The target, a bacterial sigma 54 modulation protein / S30EA ribosomal protein: MNIDIRAGDLTPTQAREMSTTVRNALRDVGHRIARVVVRVSALAGKRHAARNCVIEVHMTDGHVEYVEERQRRLGSALRRAVRRAWQAAARWVALQLPKRQTLRLPRRQTH

The starting nanobody, numbered sequentially along its chain: QVQLQESGGGLVQPGGSLRLSCAASGTISTVFDMGWYRQAPGKERELVASIDNNDKPEYAESVEGRFTISRDNVKNTLYLQMNSLKPEDTAMYYCRDEATDSWGQGTQVTVSS

Predicted complex (target, then binder):
């Protein structure tokens, strides 16, 4: 799993910590993930400064999951975004199982 | 994994001060927040103060102006300076590391007349 952190205002230490966070959050589906792209930006025009965190999960089968989180704080944006990225990837993997039992996926499941 | 240990609690009279410390066993996160929470008997645990990756603090309205959160990244320690303490501040105080979703064991603060 290749992880690409794209943010103009992060230190190398912050980028490394973010990459570790993503890898740990996606560990149990990581063998089905080819690449993860994380984009962090500041949102203009908000009442308070906000962080926008976008995660693209490129699956080994060519499928792409896309999540976007907006929070006041970098850590909150990342944590919420990786949780939703994991949920989306895990749901996709479950749908690809050839077994007798196609999982009945809930409309919105939070883990 | 990060272990957190709170200290500095105790019994104090109204109007008094305490300084809480939270020692982390490892390097404090450069991305995630740290915070102080409190829980009084029979109540839900509530956020008291948090500090972000740029050391920007936020406070619960009930403590703003009286409490100050800070951290020392060399010592890997989070602090809560509590001034002008009131009986309503009586609670178990917990440190939280959002990076690992870790909590300390808590330190008791009792403000008694």
């Amino acid at each position: 799993m290749n992880i690409d952190i794209r943010a103009g205002d992060l230190t190398p230490t912050q980028a490394r910590e973010m990459s570790t966070t993503v890898r740990n959050a996606l560990r149990d589906v990581g063998h089905r993930i080819a690449r993860v792209v994380v984009r962090v930006s500041a949102l203009a025009g908000k009442r308070h400064a906000a962080r926008n965190c976008v995660i693209e999960v490129h699956m080994t089968d060519g499928h792409v999951e896309y999540v976007e989180e907006r929070q006041r704080r970098l850590g909150s944006a990342l944590r919420r975004a990786v949780r939703r990225a994991w949920q989306a990837a895990a749901r996709w993997v479950a749908l690809q199982l050839p077994k007798r039992q196609t999982l009945r996926l809930p409309r919105r499941q939070t883990h | 994994q990060v272990q957190l240990q709170e200290s500095g609690g105790g019994l104090v009279q109204p109007g008094g001060s305490l300084r809480l410390s939270c020692a982390a066993s490892g390097t404090i996160s450069t991305v995630f927040d740290m915070g102080w929470y409190r829980q009084a008997p029979g109540k839900e645990r509530e956020l008291v103060a948090s500090i972000d990756n740029n050391d920007k603090p936020e406070y619960a309205e009930s403590v703003e102006g009286r409490f100050t959160i800070s951290r020392d990244n060399v010592k890997n320690t989070l602090y809560l300076q509590m001034n002008s303490l009131k009986p309503e501040d009586t609670a178990m105080y917990y440190c939280r590391d959002e990076a690992t979703d870790s909590w300390g064991q808590g330190t008791q603060v009792t403000v008694s007349s």

The site lay across two target helices, one carrying Gln14, Glu17, Met18 and Thr21, the other Leu74, Gly75, Leu78 and Arg79, with Arg73 in the adjoining loop. The binder's CDR1 bridged the helices, CDR2 met Arg73, and CDR3 reached Arg79. Nothing was measured in the lab: every structure and outcome here was computed.

The first design put glycine in place of the binder's Ser50 and proline in place of Ala99. The serine, in CDR2, had grazed target Arg73, and the alanine, in CDR3, had brushed Glu17 and Arg79. The model said the pair weakened the interface, so the starting nanobody remained the baseline. No reliable pose emerged. Such marginal contacts explained little, though both substitutions could have altered backbone shape.

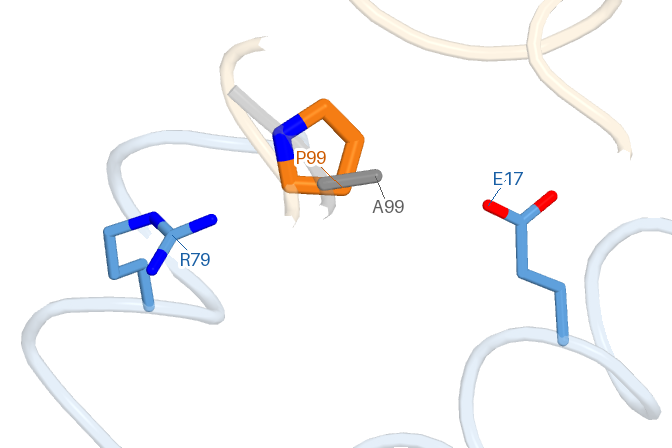
Proline in place of Ala99, overlaid on the earlier pose near target Glu17 and Arg79, with the old side chain gray, the new orange and the target blue. In every panel, a dashed line is a polar contact in that particular model; the text goes by what most predictions agree on, which may be fewer bonds.

Next came tryptophan in place of Asp52 and aspartate in place of Glu58. Both CDR2 acids had lain against target Arg73, with Glu58 forming a salt bridge. The predicted effect on affinity was severely detrimental, and the model could not place the binder with confidence. Trading one acid for a bulky ring and shortening the other plausibly left the arginine poorly partnered.

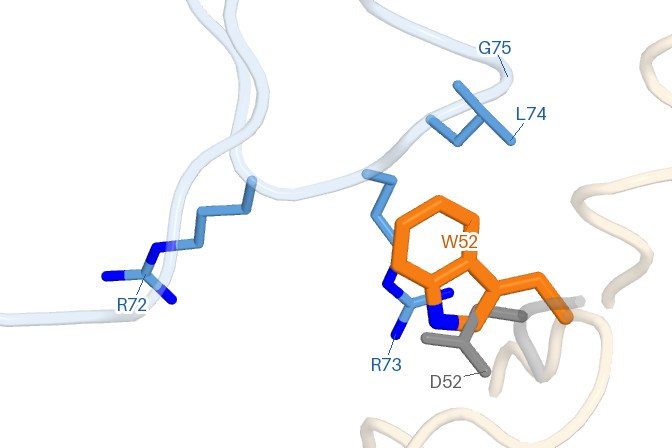
Tryptophan in place of Asp52, overlaid on the earlier pose beside target Arg72, Arg73, Leu74 and Gly75.

In CDR1, phenylalanine went in place of Thr30 and leucine in place of Phe32. The threonine had hydrogen-bonded to target Gln14 and Glu17, and the ring had rested on Thr21, Gly75, Leu78 and Arg79. Versus the baseline, this was predicted to be about as good a binder, and it was not kept. The pose shifted: Phe30 found no stable partner, Leu32 moved onto Gln14 and Glu17, and Val31 left Met18 and Leu74 while gaining Thr13. The new arrangement apparently offset the losses.

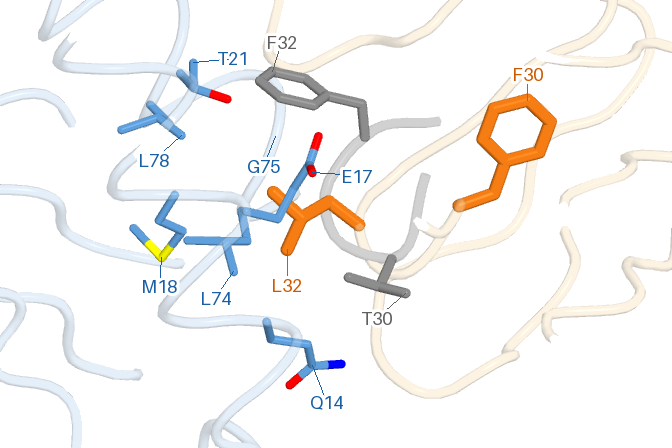
Phenylalanine in place of Thr30 and leucine in place of Phe32, with target Gln14, Glu17, Thr21 and Leu78.

Asparagine in place of Ser50 was paired with phenylalanine in place of Asp52, where the old residues had respectively skimmed and pressed against target Arg73. The model indicated a weaker interface and offered no trustworthy pose. Losing negative charge beside the arginine was again a possible cause, although crowding would have fitted too.

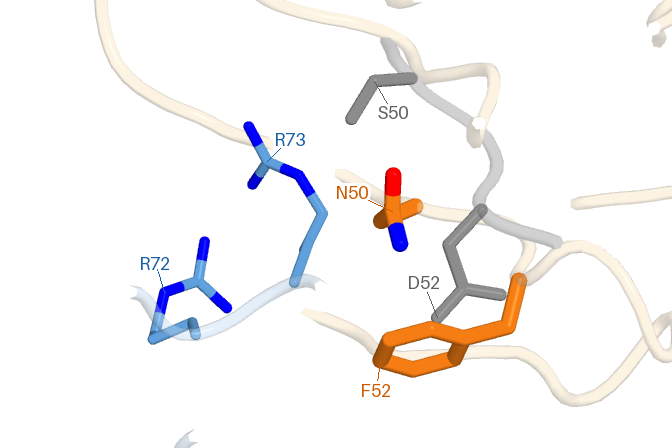
Asparagine in place of Ser50 and phenylalanine in place of Asp52, near target Arg72 and Arg73.

Another CDR2 design had aspartate in place of Asn54, which had no consistent contact, and arginine in place of Lys56, which had just reached target Arg73. The expected effect on affinity was beneficial, and this became the baseline. Asp54 formed a salt bridge with Arg51 on a target strand, while Arg56 only brushed Ala49 and Arg73. The added charge pair seemed the likelier explanation, but neither substitution was tested alone.

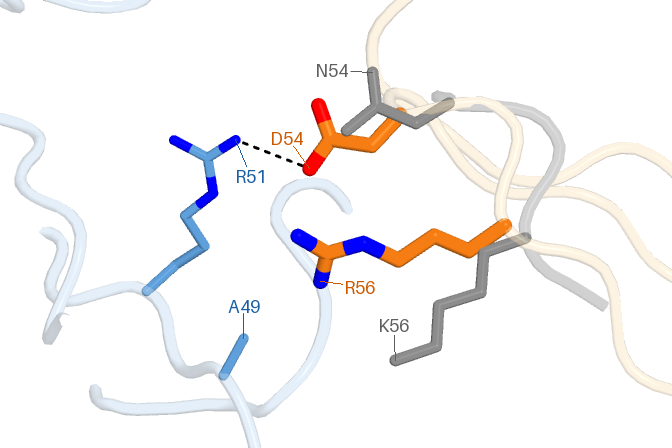
Aspartate in place of Asn54 and arginine in place of Lys56, with target Ala49 and Arg51.

Glycine then went in place of both Asn53, which had leaned on target Leu74, and Ala99, with its glancing contacts to Glu17 and Arg79. Against the baseline, this was predicted to be a much stronger binder, and both glycines were carried forward. The Gly53 backbone hydrogen-bonded to Gln14, and binder Arg56 settled against Ala49 and bonded to its backbone. Gly99 made no lasting contact. Removing a side chain may have let CDR2 sit closer, though a contribution from CDR3 could not be excluded.

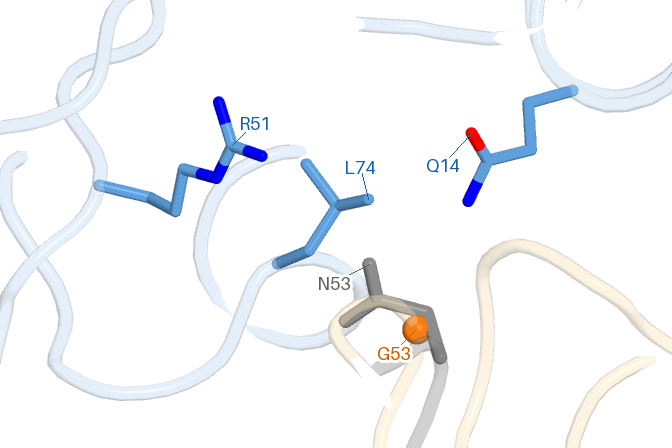
Glycine in place of Asn53, with target Gln14, Arg51 and Leu74.

Back in CDR1, serine went in place of Thr30 and phenylalanine in place of Val31. Thr30 had touched target Thr13 and bonded to Gln14 and Glu17. Val31 had nestled among Gln14, Glu17, Met18 and Leu74, its backbone bonding to Glu17 and Gly75. According to the model, the interface weakened sharply, with no dependable pose. Serine retained a hydroxyl, so my suspicion fell on the ring, probably too large for the valine's niche.

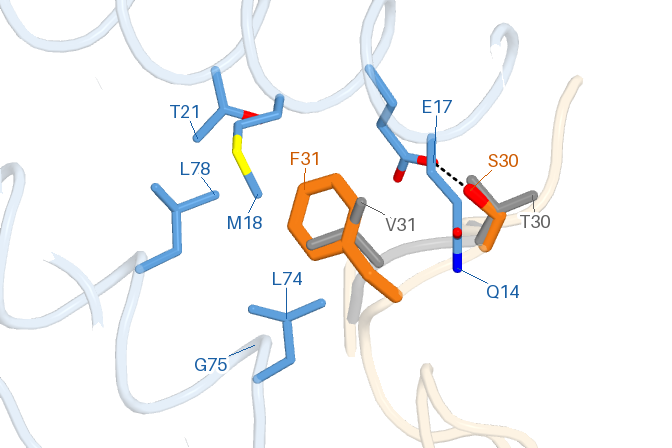
Serine in place of Thr30 and phenylalanine in place of Val31, among target Gln14, Glu17, Met18, Leu74 and Gly75.

The following design carried alanine in place of Ser50, by then hydrogen-bonded to target Arg73, and methionine in place of Gly53, whose backbone had bonded to Gln14. The computed effect on affinity was strongly detrimental. Ala50 held no contact, and Met53 lay on Leu74, as the original asparagine had. Binder Val31 lost its backbone bond to Gly75, and Arg56 let go of Ala49. This fitted the idea that a side chain at 53 held the loop away, although the missing hydroxyl may also have mattered.

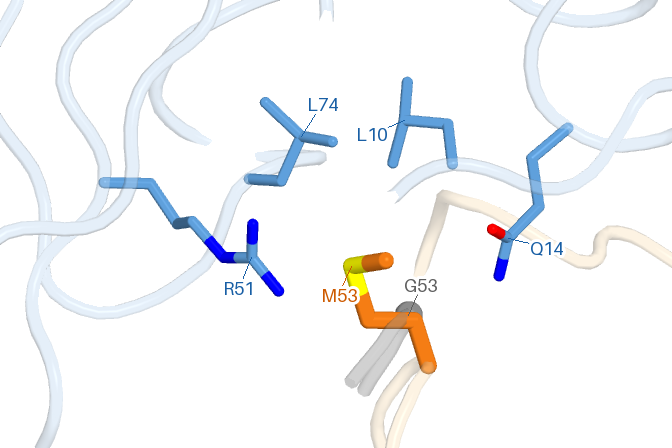
Methionine in place of Gly53, with target Leu10, Gln14, Arg51 and Leu74.

Valine in place of Asp33 came with aspartate in place of Glu98. The old acids had formed salt bridges, from CDR1 to target Arg73 and from CDR3 to Arg79. Relative to the baseline, the model made this the stronger binder, and it became the new baseline. Val33 still lay against Arg73, while Asp98 kept the bridge to Arg79 and added a backbone hydrogen bond. Elsewhere, the binder lost packing between Phe32 and Leu78 and between Arg56 and Ala49, along with Ser50's bond to Arg73. The shorter acid may have drawn CDR3 closer, but the contacts did not fully explain the gain.

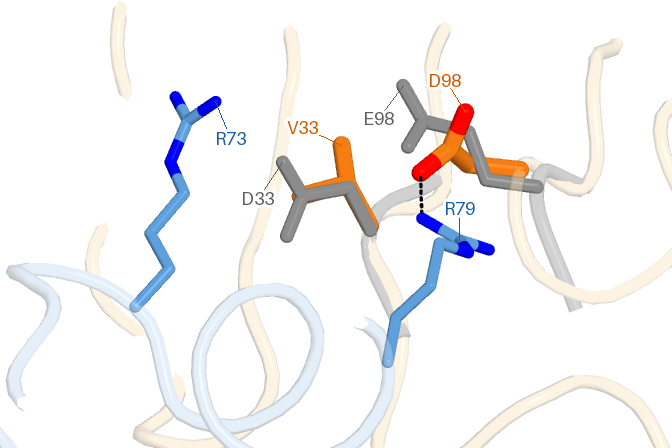
Valine in place of Asp33 and aspartate in place of Glu98, with target Arg73 and Arg79.

Tyrosine in place of Asp54 and serine in place of Asp98 changed the binder's salt-bridge partners for target Arg51 and Arg79. The model said the interface was greatly weakened, and the pose became uncertain. Neither neutral side chain could balance an arginine's charge, which suggested that at least one of these bridges mattered.

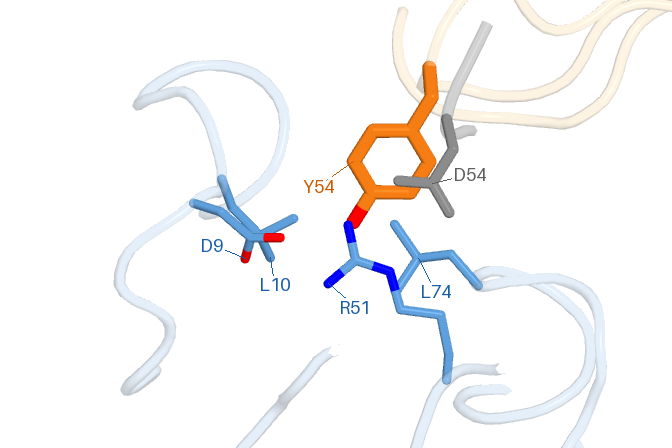
Tyrosine in place of Asp54, overlaid on the earlier pose near target Asp9, Leu10, Arg51 and Leu74.

Glycine in place of Ser29 was combined with serine in place of Thr30. Both old CDR1 residues had hydrogen-bonded to target Glu17, and Thr30 had also contacted Thr13 and Gln14. The predicted effect on affinity was detrimental. Ser30 preserved the threonine's hydrogen bonds but no longer packed against Thr13, and Gly29 scarcely reached Glu17. The missing hydroxyl at 29, the missing methyl at 30, or both probably accounted for the decline.

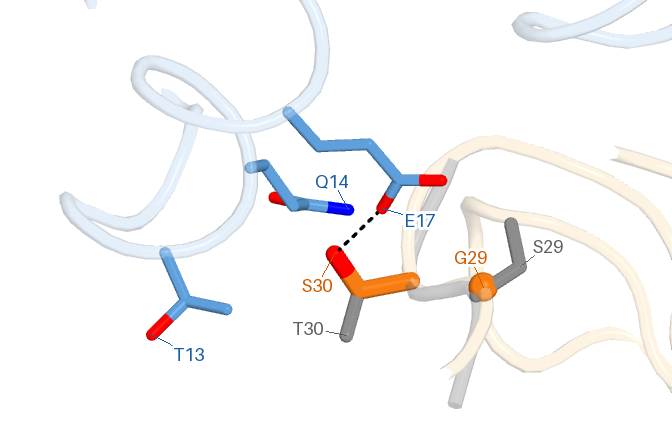
Glycine in place of Ser29 and serine in place of Thr30, with target Thr13, Gln14 and Glu17.

In CDR2, isoleucine went in place of Arg56, which had bonded to the backbone of target Ala49 and Arg72, and arginine in place of Glu58, which had bridged to Arg72 and Arg73. Versus the baseline, this was expected to be a far weaker binder. Ile56 rested on His48, with no side-chain donor for those bonds, and Arg58 sat close to both target arginines. Turning attraction into repulsion was a likely part of the cost.

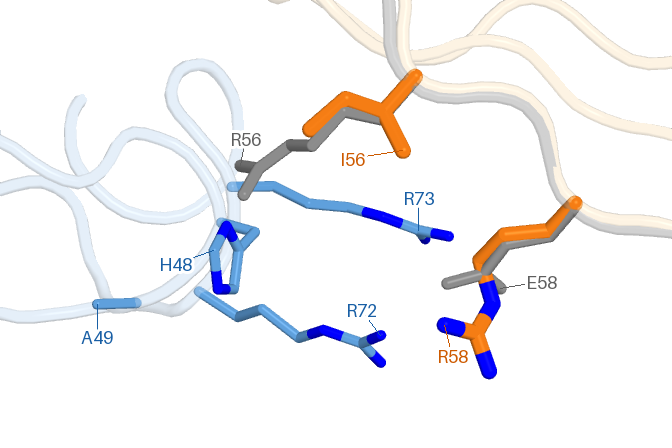
Isoleucine in place of Arg56 and arginine in place of Glu58, with target His48, Ala49, Arg72 and Arg73.

Isoleucine in place of Phe32 accompanied proline in place of Val33. The ring had covered target Thr21, Gly75 and Arg79, and the valine had lain on Arg73. The modelled interface was much weaker, and no convincing pose was found. A branched side chain may have fitted poorly where a flat ring had been, and proline may have distorted CDR1.

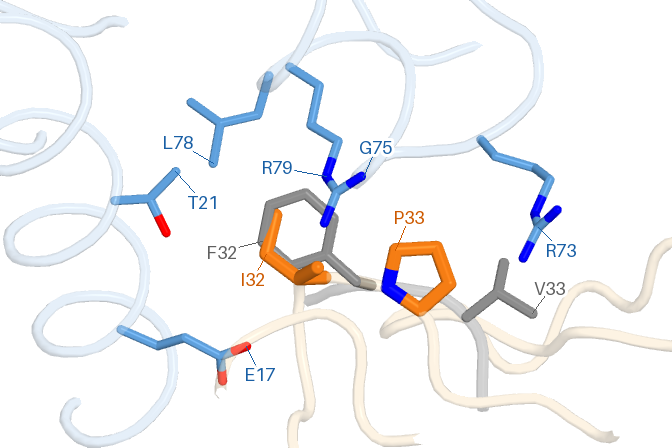
Isoleucine in place of Phe32 and proline in place of Val33, with target Thr21, Arg73, Gly75 and Arg79.

Then came isoleucine in place of Thr30, which had engaged target Thr13, Gln14 and Glu17, and leucine in place of Phe32, which had spanned Thr21, Gly75 and Arg79. The expected effect on affinity was heavily detrimental, with the binder's position unresolved. Similar changes had been tolerated in the starting nanobody, but with a shifted pose. Perhaps this baseline had no such alternative once the hydroxyl and ring were gone.

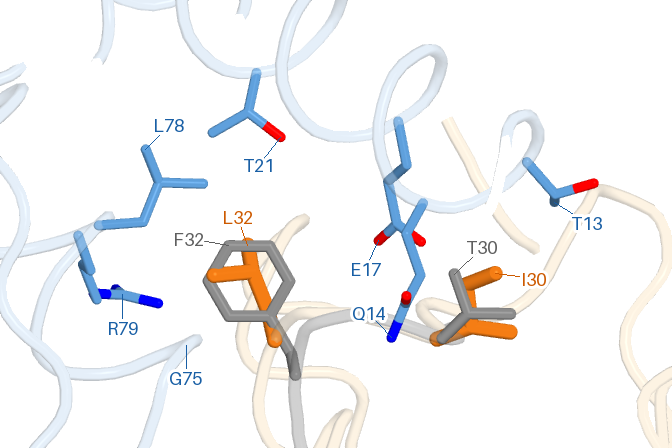
Isoleucine in place of Thr30 and leucine in place of Phe32, with target Thr13, Glu17, Thr21 and Arg79.

Tyrosine in place of Phe32 and asparagine in place of Asp52 altered the ring lying on target Thr21, Gly75 and Arg79 and the acid beside Arg73. Compared with the baseline, this was predicted to bind far more weakly, and it yielded no credible pose. The added hydroxyl may have lacked room, or the charge at 52 may have been needed.

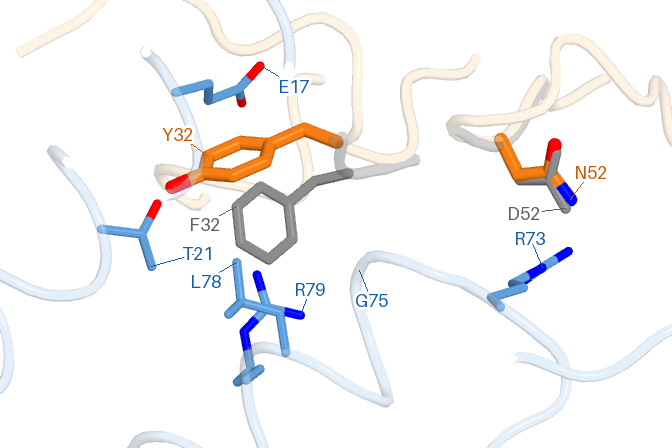
Tyrosine in place of Phe32 and asparagine in place of Asp52, overlaid on the earlier pose near target Thr21, Arg73, Gly75 and Arg79.

Alanine in place of Val33 was tried with serine in place of Arg56. The valine had pressed on target Arg73, and the arginine had bonded to the backbone of Ala49 and Arg72. The model said the interface weakened. Ala33 only grazed Arg73, which gained bonds to binder Ser50, Asp52 and the Ser56 backbone, while Asp54 bonded to Gln14. However, Val31 and Gly53 lost their backbone bonds to Gly75 and Gln14, and Asp98 its salt bridge to Arg79. The new contacts apparently did not make up for loosening at the helices.

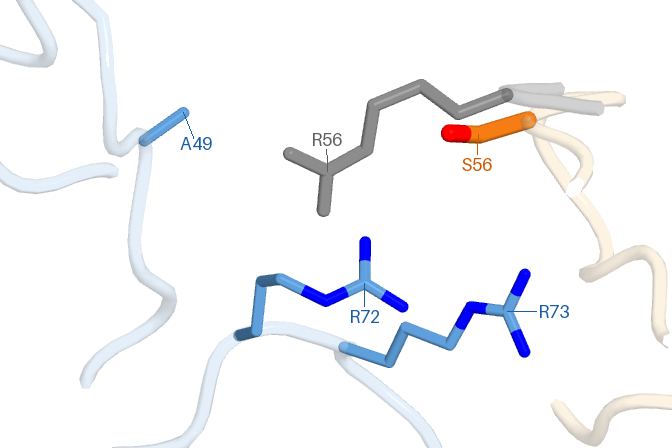
Serine in place of Arg56, with target Ala49, Arg72 and Arg73.

The best design overall carried Val33, Gly53, Asp54, Arg56, Asp98 and Gly99. It had a confidently modelled interface and was predicted to bind far better than the starting nanobody.

Its sequence: QVQLQESGGGLVQPGGSLRLSCAASGTISTVFVMGWYRQAPGKERELVASIDGDDRPEYAESVEGRFTISRDNVKNTLYLQMNSLKPEDTAMYYCRDDGTDSWGQGTQVTVSS

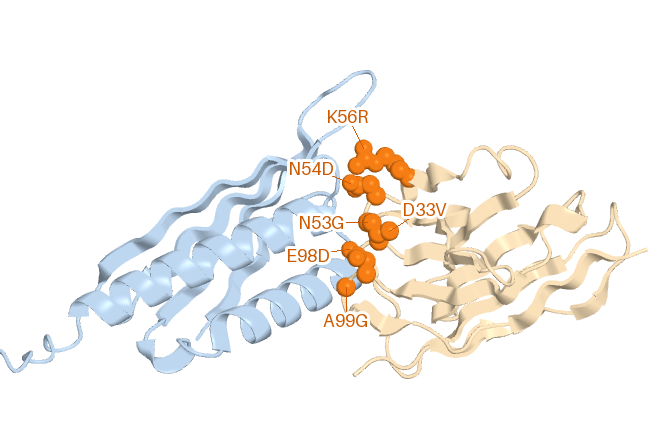
The final complex, with the target pale blue, the binder pale orange and the side chains that differ from the start as orange spheres.

Because substitutions came in pairs, the preferences at single positions remained inferences. In CDR1, the predictions favored hydroxyls at 29 and 30 for target Glu17, a compact valine at 31 against Met18 and Leu74, and phenylalanine at 32 over Thr21, Gly75 and Arg79. Valine sufficed at 33 against Arg73. Around that core, they favored acids facing the target's arginines: Asp52 by Arg73, Asp54 for Arg51, Glu58 for Arg72 and Arg73, and Asp98 for Arg79. The preferred CDR2 also kept Ser50, had glycine at 53 with its backbone meeting Gln14, and used Arg56 to reach the target's backbone. The predictions argued against bulk at 31, 52 and 53, proline at 33 or 99, neutralizing those acids, and positive charge at 58.